The helical face of this target, a STAS domain protein from Methanomicrobiales, mixes greasy side chains with charged and polar ones. A binder has to cover the former without stranding the latter away from water or a partner.

Target sequence: MSAEITIIEGTTVVTLPRRFDTDSAPAVEKDLKPVIGRHPDRLLFDFSGTDYISSAGMRVLVKTLHTMKDGGGTVVFSSLNSHVEYVFEIAGFLKIFTICKTREKALKHLKKDG

Starting nanobody (VHH): QVQLVESGGGLVQAGGSLRLSCAASGYTSSIEIMGWYRQAPGKERELVAGIFIKFNFEYYADSVKGRFTISRDNAKNTVYLQMNSLKPEDTAVYYCAAKNDILSPPKYWGQGTQVTVSS

In silico complex, binder last:
Amino acid sequence: MSAEITIIEGTTVVTLPRRFDTDSAPAVEKDLKPVIGRHPDRLLFDFSGTDYISSAGMRVLVKTLHTMKDGGGTVVFSSLNSHVEYVFEIAGFLKIFTICKTREKALKHLKKDG
Amino acid sequence: QVQLVESGGGLVQAGGSLRLSCAASGYTSSIEIMGWYRQAPGKERELVAGIFIKFNFEYYADSVKGRFTISRDNAKNTVYLQMNSLKPEDTAVYYCAAKNDILSPPKYWGQGTQVTVSS
């Protein structure tokens, strides 16, 4: 299963699959590539439907952050459940990435910066 | 096994610069991330900067952004930390670390190198 990608209020919103793992990560990356290649100004990774992330999934996120940074764009994450939040913590990224409690707060955050 | 050897620490005046080096040797093909951590007396060890070995993604703690730059030598498994505009609060033991996996804690640590910034 791949991600759903839409535009909401000028922000590219990527809704990640239930399991963002070795099986799904290649499809998500394939769908993301043309979108981030156009260097959108604002991108939101929405975890509201995501129960699990693996190293393969996290690598797709990191690669996307790199491409977005090169284009001057901003990335925010939203709606992490406690398990995914713990994974971000043990990876050392919880304080590095901008993480909002809800999609709504993330969209507000991104509009203020853009 | 992987061995990490740091160098470049020392005493420097506030506002000055230092460059730390960390050379990795041994079974290095498994390393995904190399990075720098620091520990001041009485404090927990904290991330300073990290870099993915396979591609150019660098990340920094907020306290050092704009002042510190992590880089690597593509020909060798060596990473550097260029520390500019040093402040007394940067005083710590700096540790090189290596992670085999993005979602795991560092597996390998160097011995640490002292950086002391005088006011």
């Amino acid at each position: 299963m791949s991600a759903e990608i839409t535009i909401i209020e000028g922000t590219t919103v990527v809704t990640l699959p239930r399991r963002f793992d070795t099986d799904s990560a290649p499809a998500v990356e394939k769908d993301l590539k043309p979108v981030i290649g156009r260097h959108p100004d604002r991108l939101l990774f929405d975890f509201s439907g995501t129960d699990y992330i693996s190293s393969a999934g996290m690598r797709v996120l990191v690669k996307t952050l790199h491409t977005m940074k090169d284009g001057g764009g901003t990335v925010v994450f939203s709606s992490l459940n406690s398990h995914v939040e713990y994974v971000f913590e043990i990876a050392g990224f919880l304080k590095i990435f901008t993480i909002c409690k809800t999609r709504e707060k993330a969209l507000k955050h991104l509009k203020k910066d853009g | 096994q992987v061995q990490l050897v740091e160098s470049g620490g020392g005493l420097v005046q506030a506002g000055g610069s230092l460059r730390l080096s960390c050379a990795a040797s041994g079974y290095t093909s498994s390393i995904e991330i190399m990075g720098w951590y620091r520990q001041a007396p009485g404090k927990e060890r904290e991330l300073v900067a990290g870099i993915f070995i396979k591609f150019n993604f660098e990340y920094y703690a907020d306290s050092v952004k704009g002042r510190f730059t992590i880089s690597r030598d593509n020909a060798k498994n060596t990473v550097y930390l260029q520390m500019n505009s040093l402040k007394p609060e940067d005083t710590a033991v700096y540790y090189c670390a290596a992670k085999n996996d993005i979602l795991s804690p560092p597996k390998y640590w160097g011995q640490g190198t002292q950086v002391t910034v005088s006011s």

Nothing here was measured: all structures and binding effects are computational predictions. Numbering runs sequentially along each chain, with no antibody scheme. All mutations were in the binder, and each step built on the running best.

## Step 1: F57I+Y59D

In CDR2, F57 lay against target V62, L65 and H66, and Y59 against target F93 and I96. Benchmarked against the starting design, the variant ranked far lower for predicted binding. No reliable pose emerged. Removing two rings and placing a charge beside hydrophobic residues plausibly undermined the interface.

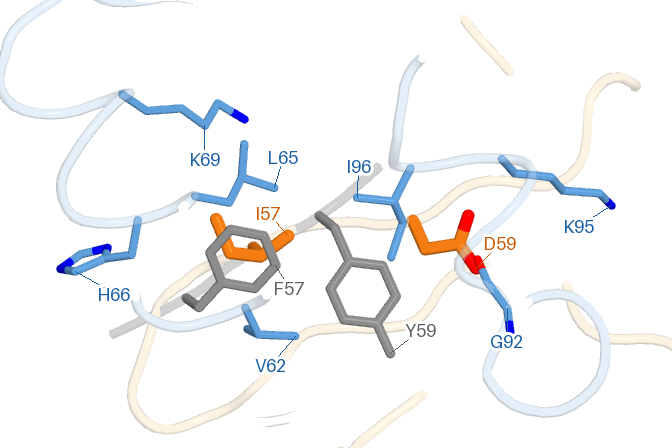
F57I+Y59D near target V62, L65, H66 and I96, with old side chains gray, new ones orange and target residues blue. Each close-up shows one of several predicted models, with close polar atoms joined by dashes; the text follows the consensus of the predictions, so the two can differ.

## Step 2: F55L+F57Y

F55, also in CDR2, touched target V62 and K63, while F57 covered target V62, L65 and H66. With both mutations, the binder was predicted to bind better, and this became the running best. Y57 kept its neighbours, L55 added target R59, and binder I102 traded target S55 for R59. Leucine may have fitted the helix better, or tyrosine's hydroxyl may have suited the partly polar surroundings.

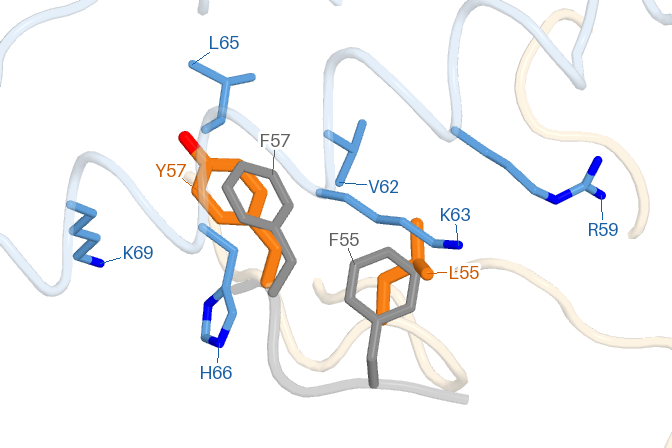
F55L+F57Y beside target R59, V62, K63, L65 and H66.

## Step 3: Y57I+Y59R

Y57 rested on target V62, L65 and H66, and Y59 on target F93 and I96. Modelled with the target, the variant seemed a much weaker binder. Its placement was uncertain. As in step 1, both rings were gone, so reversing the charge at 59 offered no rescue.

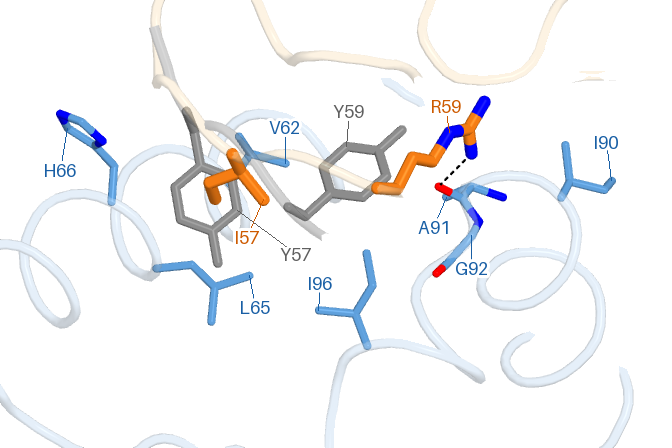
Y57I+Y59R near target V62, L65, H66 and I96.

## Step 4: E32W+F52D

E32 in CDR1 formed a salt bridge with target R59, and F52 in CDR2 contacted target V62 and F93. The variant ranked far below the running best for predicted binding. It found no convincing pose. Losing the ion pair or pushing a carboxylate into hydrophobic surface could each explain that.

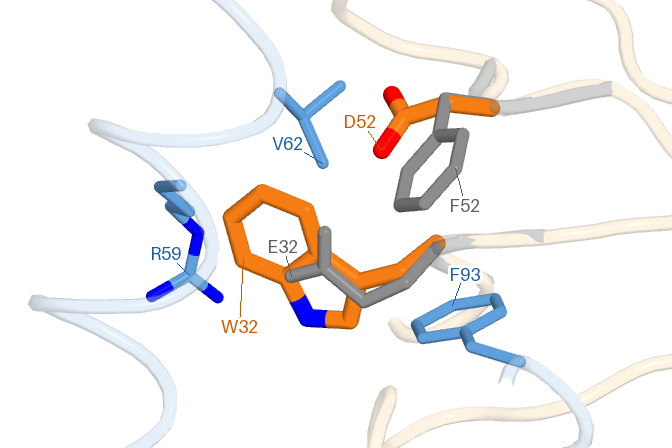
E32W+F52D overlaid on the earlier pose, with target R59, V62 and F93.

## Step 5: E32Q+N56T

E32 paired with target R59, whereas N56 in CDR2 only grazed target H66. Making these mutations was predicted to weaken binding greatly. The complex could not be modelled confidently. Glutamine keeps glutamate's shape without its charge, which suggests the charge mattered, although threonine might instead have disturbed the loop.

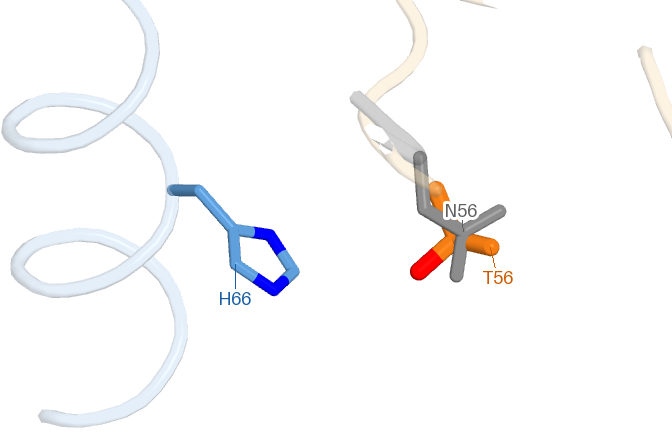
N56T overlaid on the earlier pose, with target H66.

## Step 6: L55I+K99R

L55 touched target R59, V62 and K63, and K99 in CDR3 hydrogen-bonded to the backbone of target A91. The modelled variant appeared a stronger binder and became the running best. I55 touched target V62, K63 and H66, and R99 kept the backbone bond. Isoleucine's branching or arginine's extra hydrogen-bond donors may have helped, but neither was tested alone.

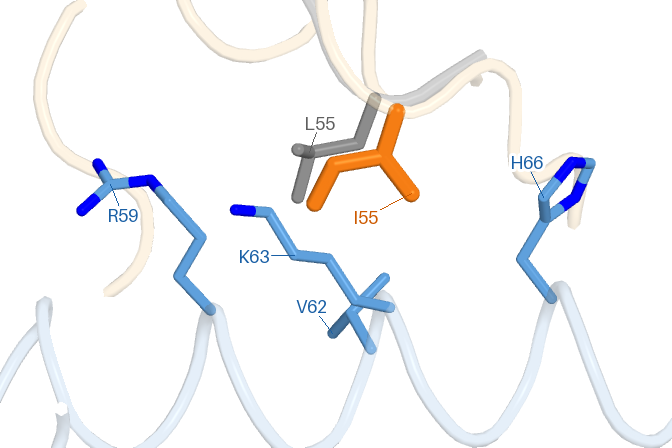
L55I beside target R59, V62, K63 and H66.

## Step 7: E32L+R99S

E32 held the salt bridge to target R59, and R99 the bond to target A91. Against the running best, predicted binding ranked far lower. There was no trustworthy pose. Leucine cannot form an ion pair, and serine was probably too short to reach that backbone.

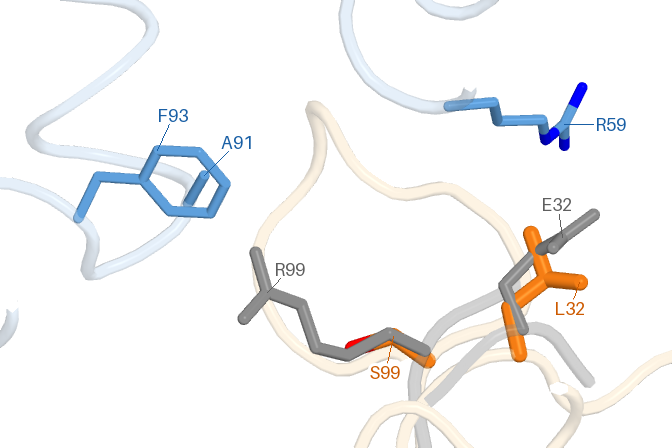
E32L+R99S near target R59, A91 and F93.

## Step 8: I55T+Y57F

I55 sat on target V62, K63 and H66, next to Y57 on target V62, L65 and H66. With these mutations, the binder was expected to bind much worse. Its position was unresolved. Phenylalanine had been accommodated at 57 in the starting design, so suspicion falls more on the smaller, more polar threonine.

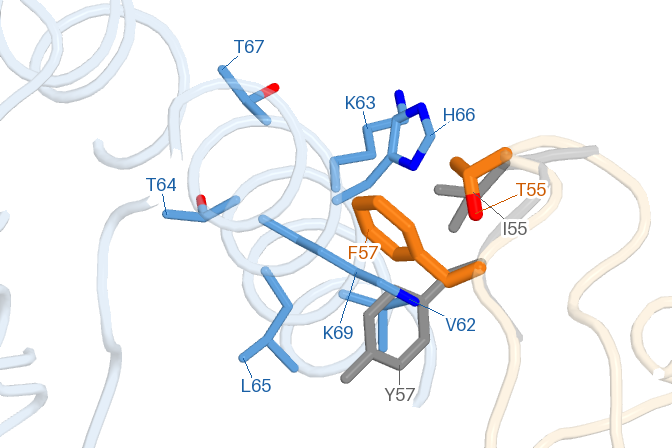
I55T+Y57F overlaid on the earlier pose, with target V62, K63, L65 and H66.

## Step 9: I55F+Y59E

I55 contacted target V62, K63 and H66, and Y59 covered target F93 and I96. In the model, the variant looked a far weaker binder. No dependable pose was found. Since the starting design carried F55, the charge at 59 was the likelier problem.

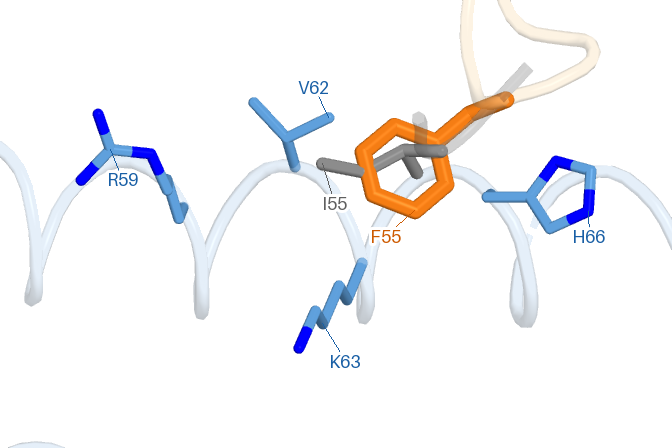
I55F beside target R59, V62, K63 and H66.

## Step 10: I55Y+Y57F

I55 and Y57 shared target V62 and H66, also touching target K63 and L65 respectively. The variant fell far below the running best in predicted binding. Y55 lay on target R59, V62 and K63 and made a backbone hydrogen bond with target H66, while F57 exchanged target H66 for F97.

Elsewhere, binder R99 gained a bond to the target I90 backbone, and binder D101 a salt bridge to target R59. However, binder L47, Y59 and I102 lost target I96, F93 and R59 respectively. The new polar contacts apparently did not repay the disturbed packing.

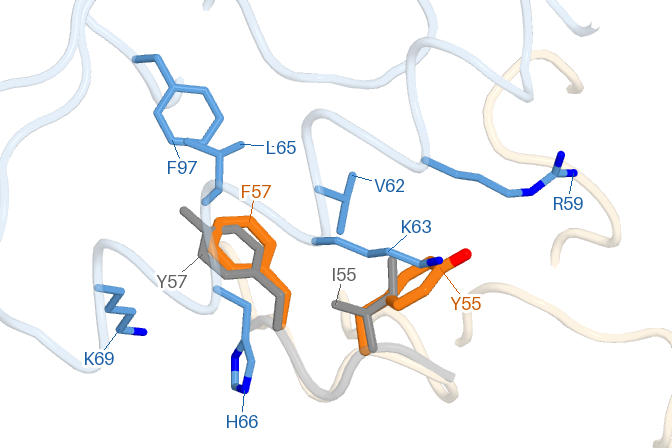
I55Y+Y57F among target R59, V62, K63, L65, H66 and F97.

## Step 11: R99Y+P105I

In CDR3, R99 bonded to the target A91 backbone and P105 leaned on target I90. These mutations were predicted to make binding much worse. Y99 had no persistent target contact, and I105 only brushed target I90. The lost hydrogen bond was a plausible cause, though removing proline could also have loosened the loop.

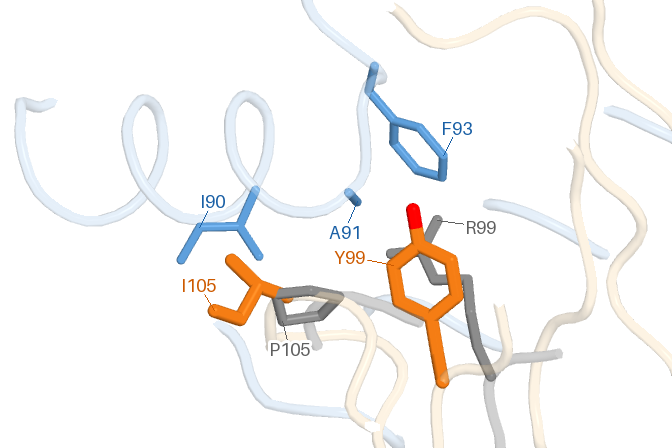
R99Y+P105I near target I90, A91 and F93.

## Step 12: Y59F+I102L

Y59 touched target F93 and I96, and I102 in CDR3 touched target S55, M58 and R59. The modelled variant seemed a much weaker binder. F59 lost target F93 and L102 lost target S55, although binder I33 picked up target F93. Such conservative changes suggest a sensitivity to exact shape, but the contacts hardly explain so large a drop.

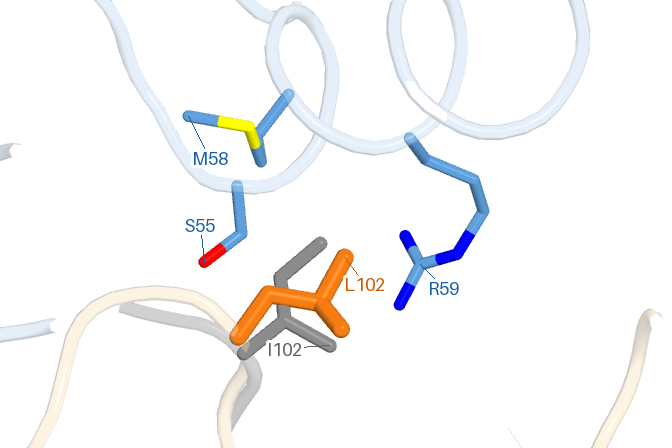
I102L beside target S55, M58 and R59.

## Step 13: Y59S+I102G

Y59 covered target F93 and I96, while I102 lay across target S55, M58 and R59. Compared with the running best, the variant ranked far lower for predicted binding. It lacked a credible pose, probably because both mutations stripped away nonpolar surface.

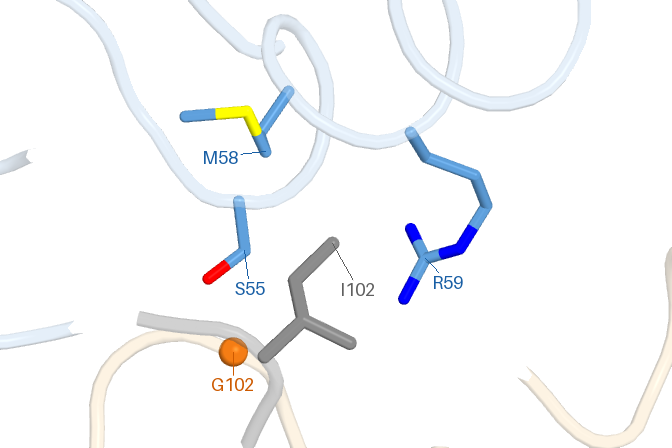
I102G overlaid on the earlier pose, with target S55, M58 and R59.

## Step 14: I55P+P105S

I55 met target V62, K63 and H66, and P105 met target I90. With this pair, the binder was expected to bind far worse. No pose was convincing. Adding proline to one loop and removing it from another may have reshaped either.

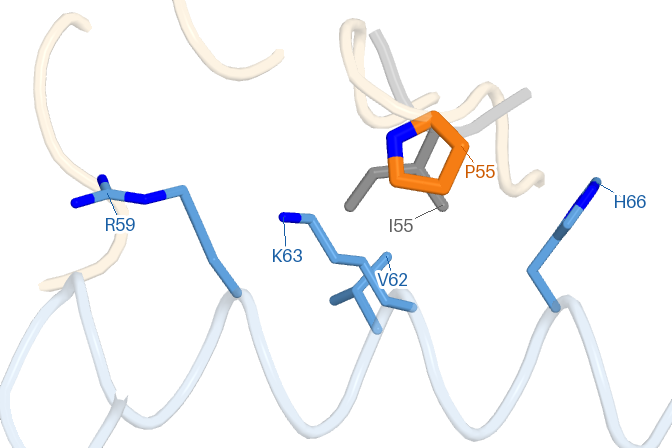
I55P near target R59, V62, K63 and H66.

## Step 15: I55Y+R99W

I55 rested on target V62, K63 and H66, and R99 bonded to target A91. Modelled in complex, the variant appeared much weaker as a binder. Y55 repeated its step 10 contacts, and W99 held no lasting contact. Binder Y57 gained target F97, while binder Y59 again lost target F93. That recurrence suggests tyrosine at 55 displaced the neighbouring rings.

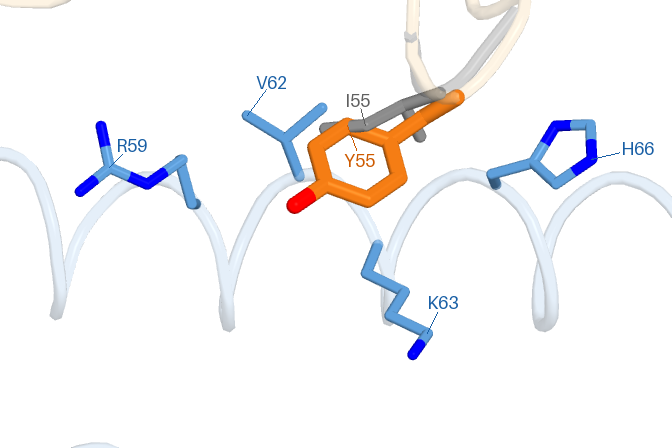
I55Y beside target R59, V62, K63 and H66.

## Step 16: Y57Q+I102Q

Y57 contacted target V62, L65 and H66, and I102 contacted target S55, M58 and R59. The variant ranked well below the running best for predicted binding, by a large margin. Its pose was unreliable. Polar amides were presumably poor covers for these largely nonpolar surfaces.

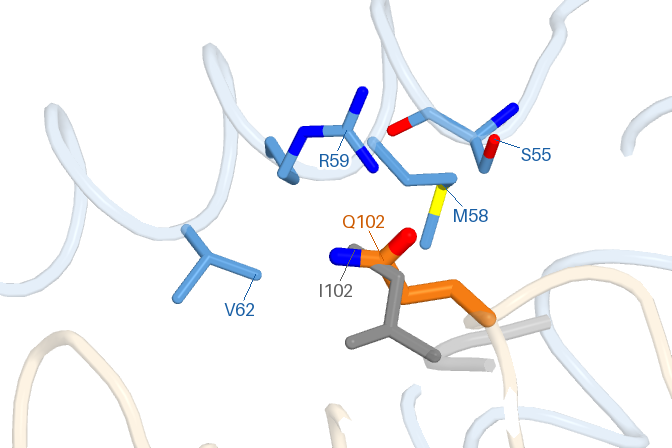
I102Q near target S55, M58, R59 and V62.

## Step 17: I102V+P105T

I102 lay on target S55, M58 and R59, and P105 on target I90. With both mutations, the binder was predicted to bind better, and this became the running best. V102 kept all three neighbours, while T105 scarcely touched target I90. The contacts do not explain the gain, although valine preserves the beta branching that leucine lacked in step 12.

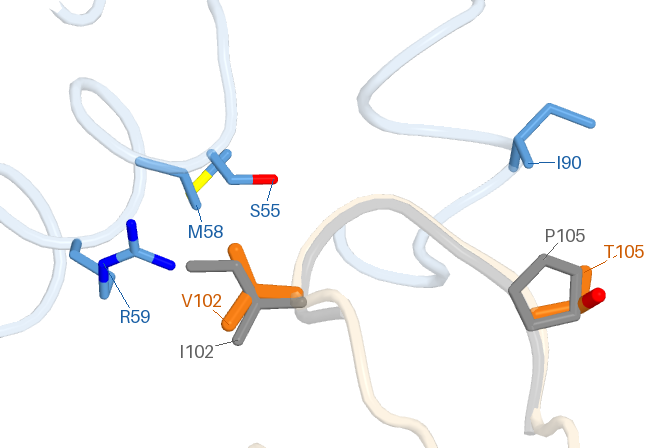
I102V+P105T beside target S55, M58, R59 and I90.

## What this target wants

The best design overall carried F55I+F57Y+K99R+I102V+P105T. It ranked far above the start for predicted binding, with a confidently modelled interface.

Final sequence: QVQLVESGGGLVQAGGSLRLSCAASGYTSSIEIMGWYRQAPGKERELVAGIFIKINYEYYADSVKGRFTISRDNAKNTVYLQMNSLKPEDTAVYYCAARNDVLSTPKYWGQGTQVTVSS

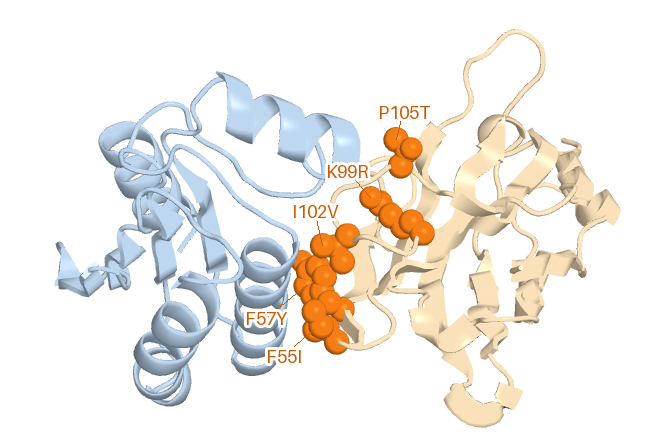
The final complex, with the target pale blue, the binder pale orange and side chains that differ from the start as orange spheres.

Because mutations came in pairs, individual preferences remain inferences. The predictions favored binder rings F52, Y57 and Y59 over the target's V62, L65, F93 and I96, supported by framework L47, with an aliphatic residue at binder 55 along the helix. In CDR3, they favored a beta-branched hydrophobe at 102 beside L103, both covering target M58. They also favored a long basic side chain at 99 reaching the target A91 backbone, and D101 stayed bonded to target S55.

Binder E32 seems worth keeping: every variant replacing it fared badly, although its salt bridge was not among the final contacts. The predictions argued against charges at binder 52 or 59, nonaromatic residues at 57, tyrosine at 55, rings at 99, and glycine or glutamine at 102.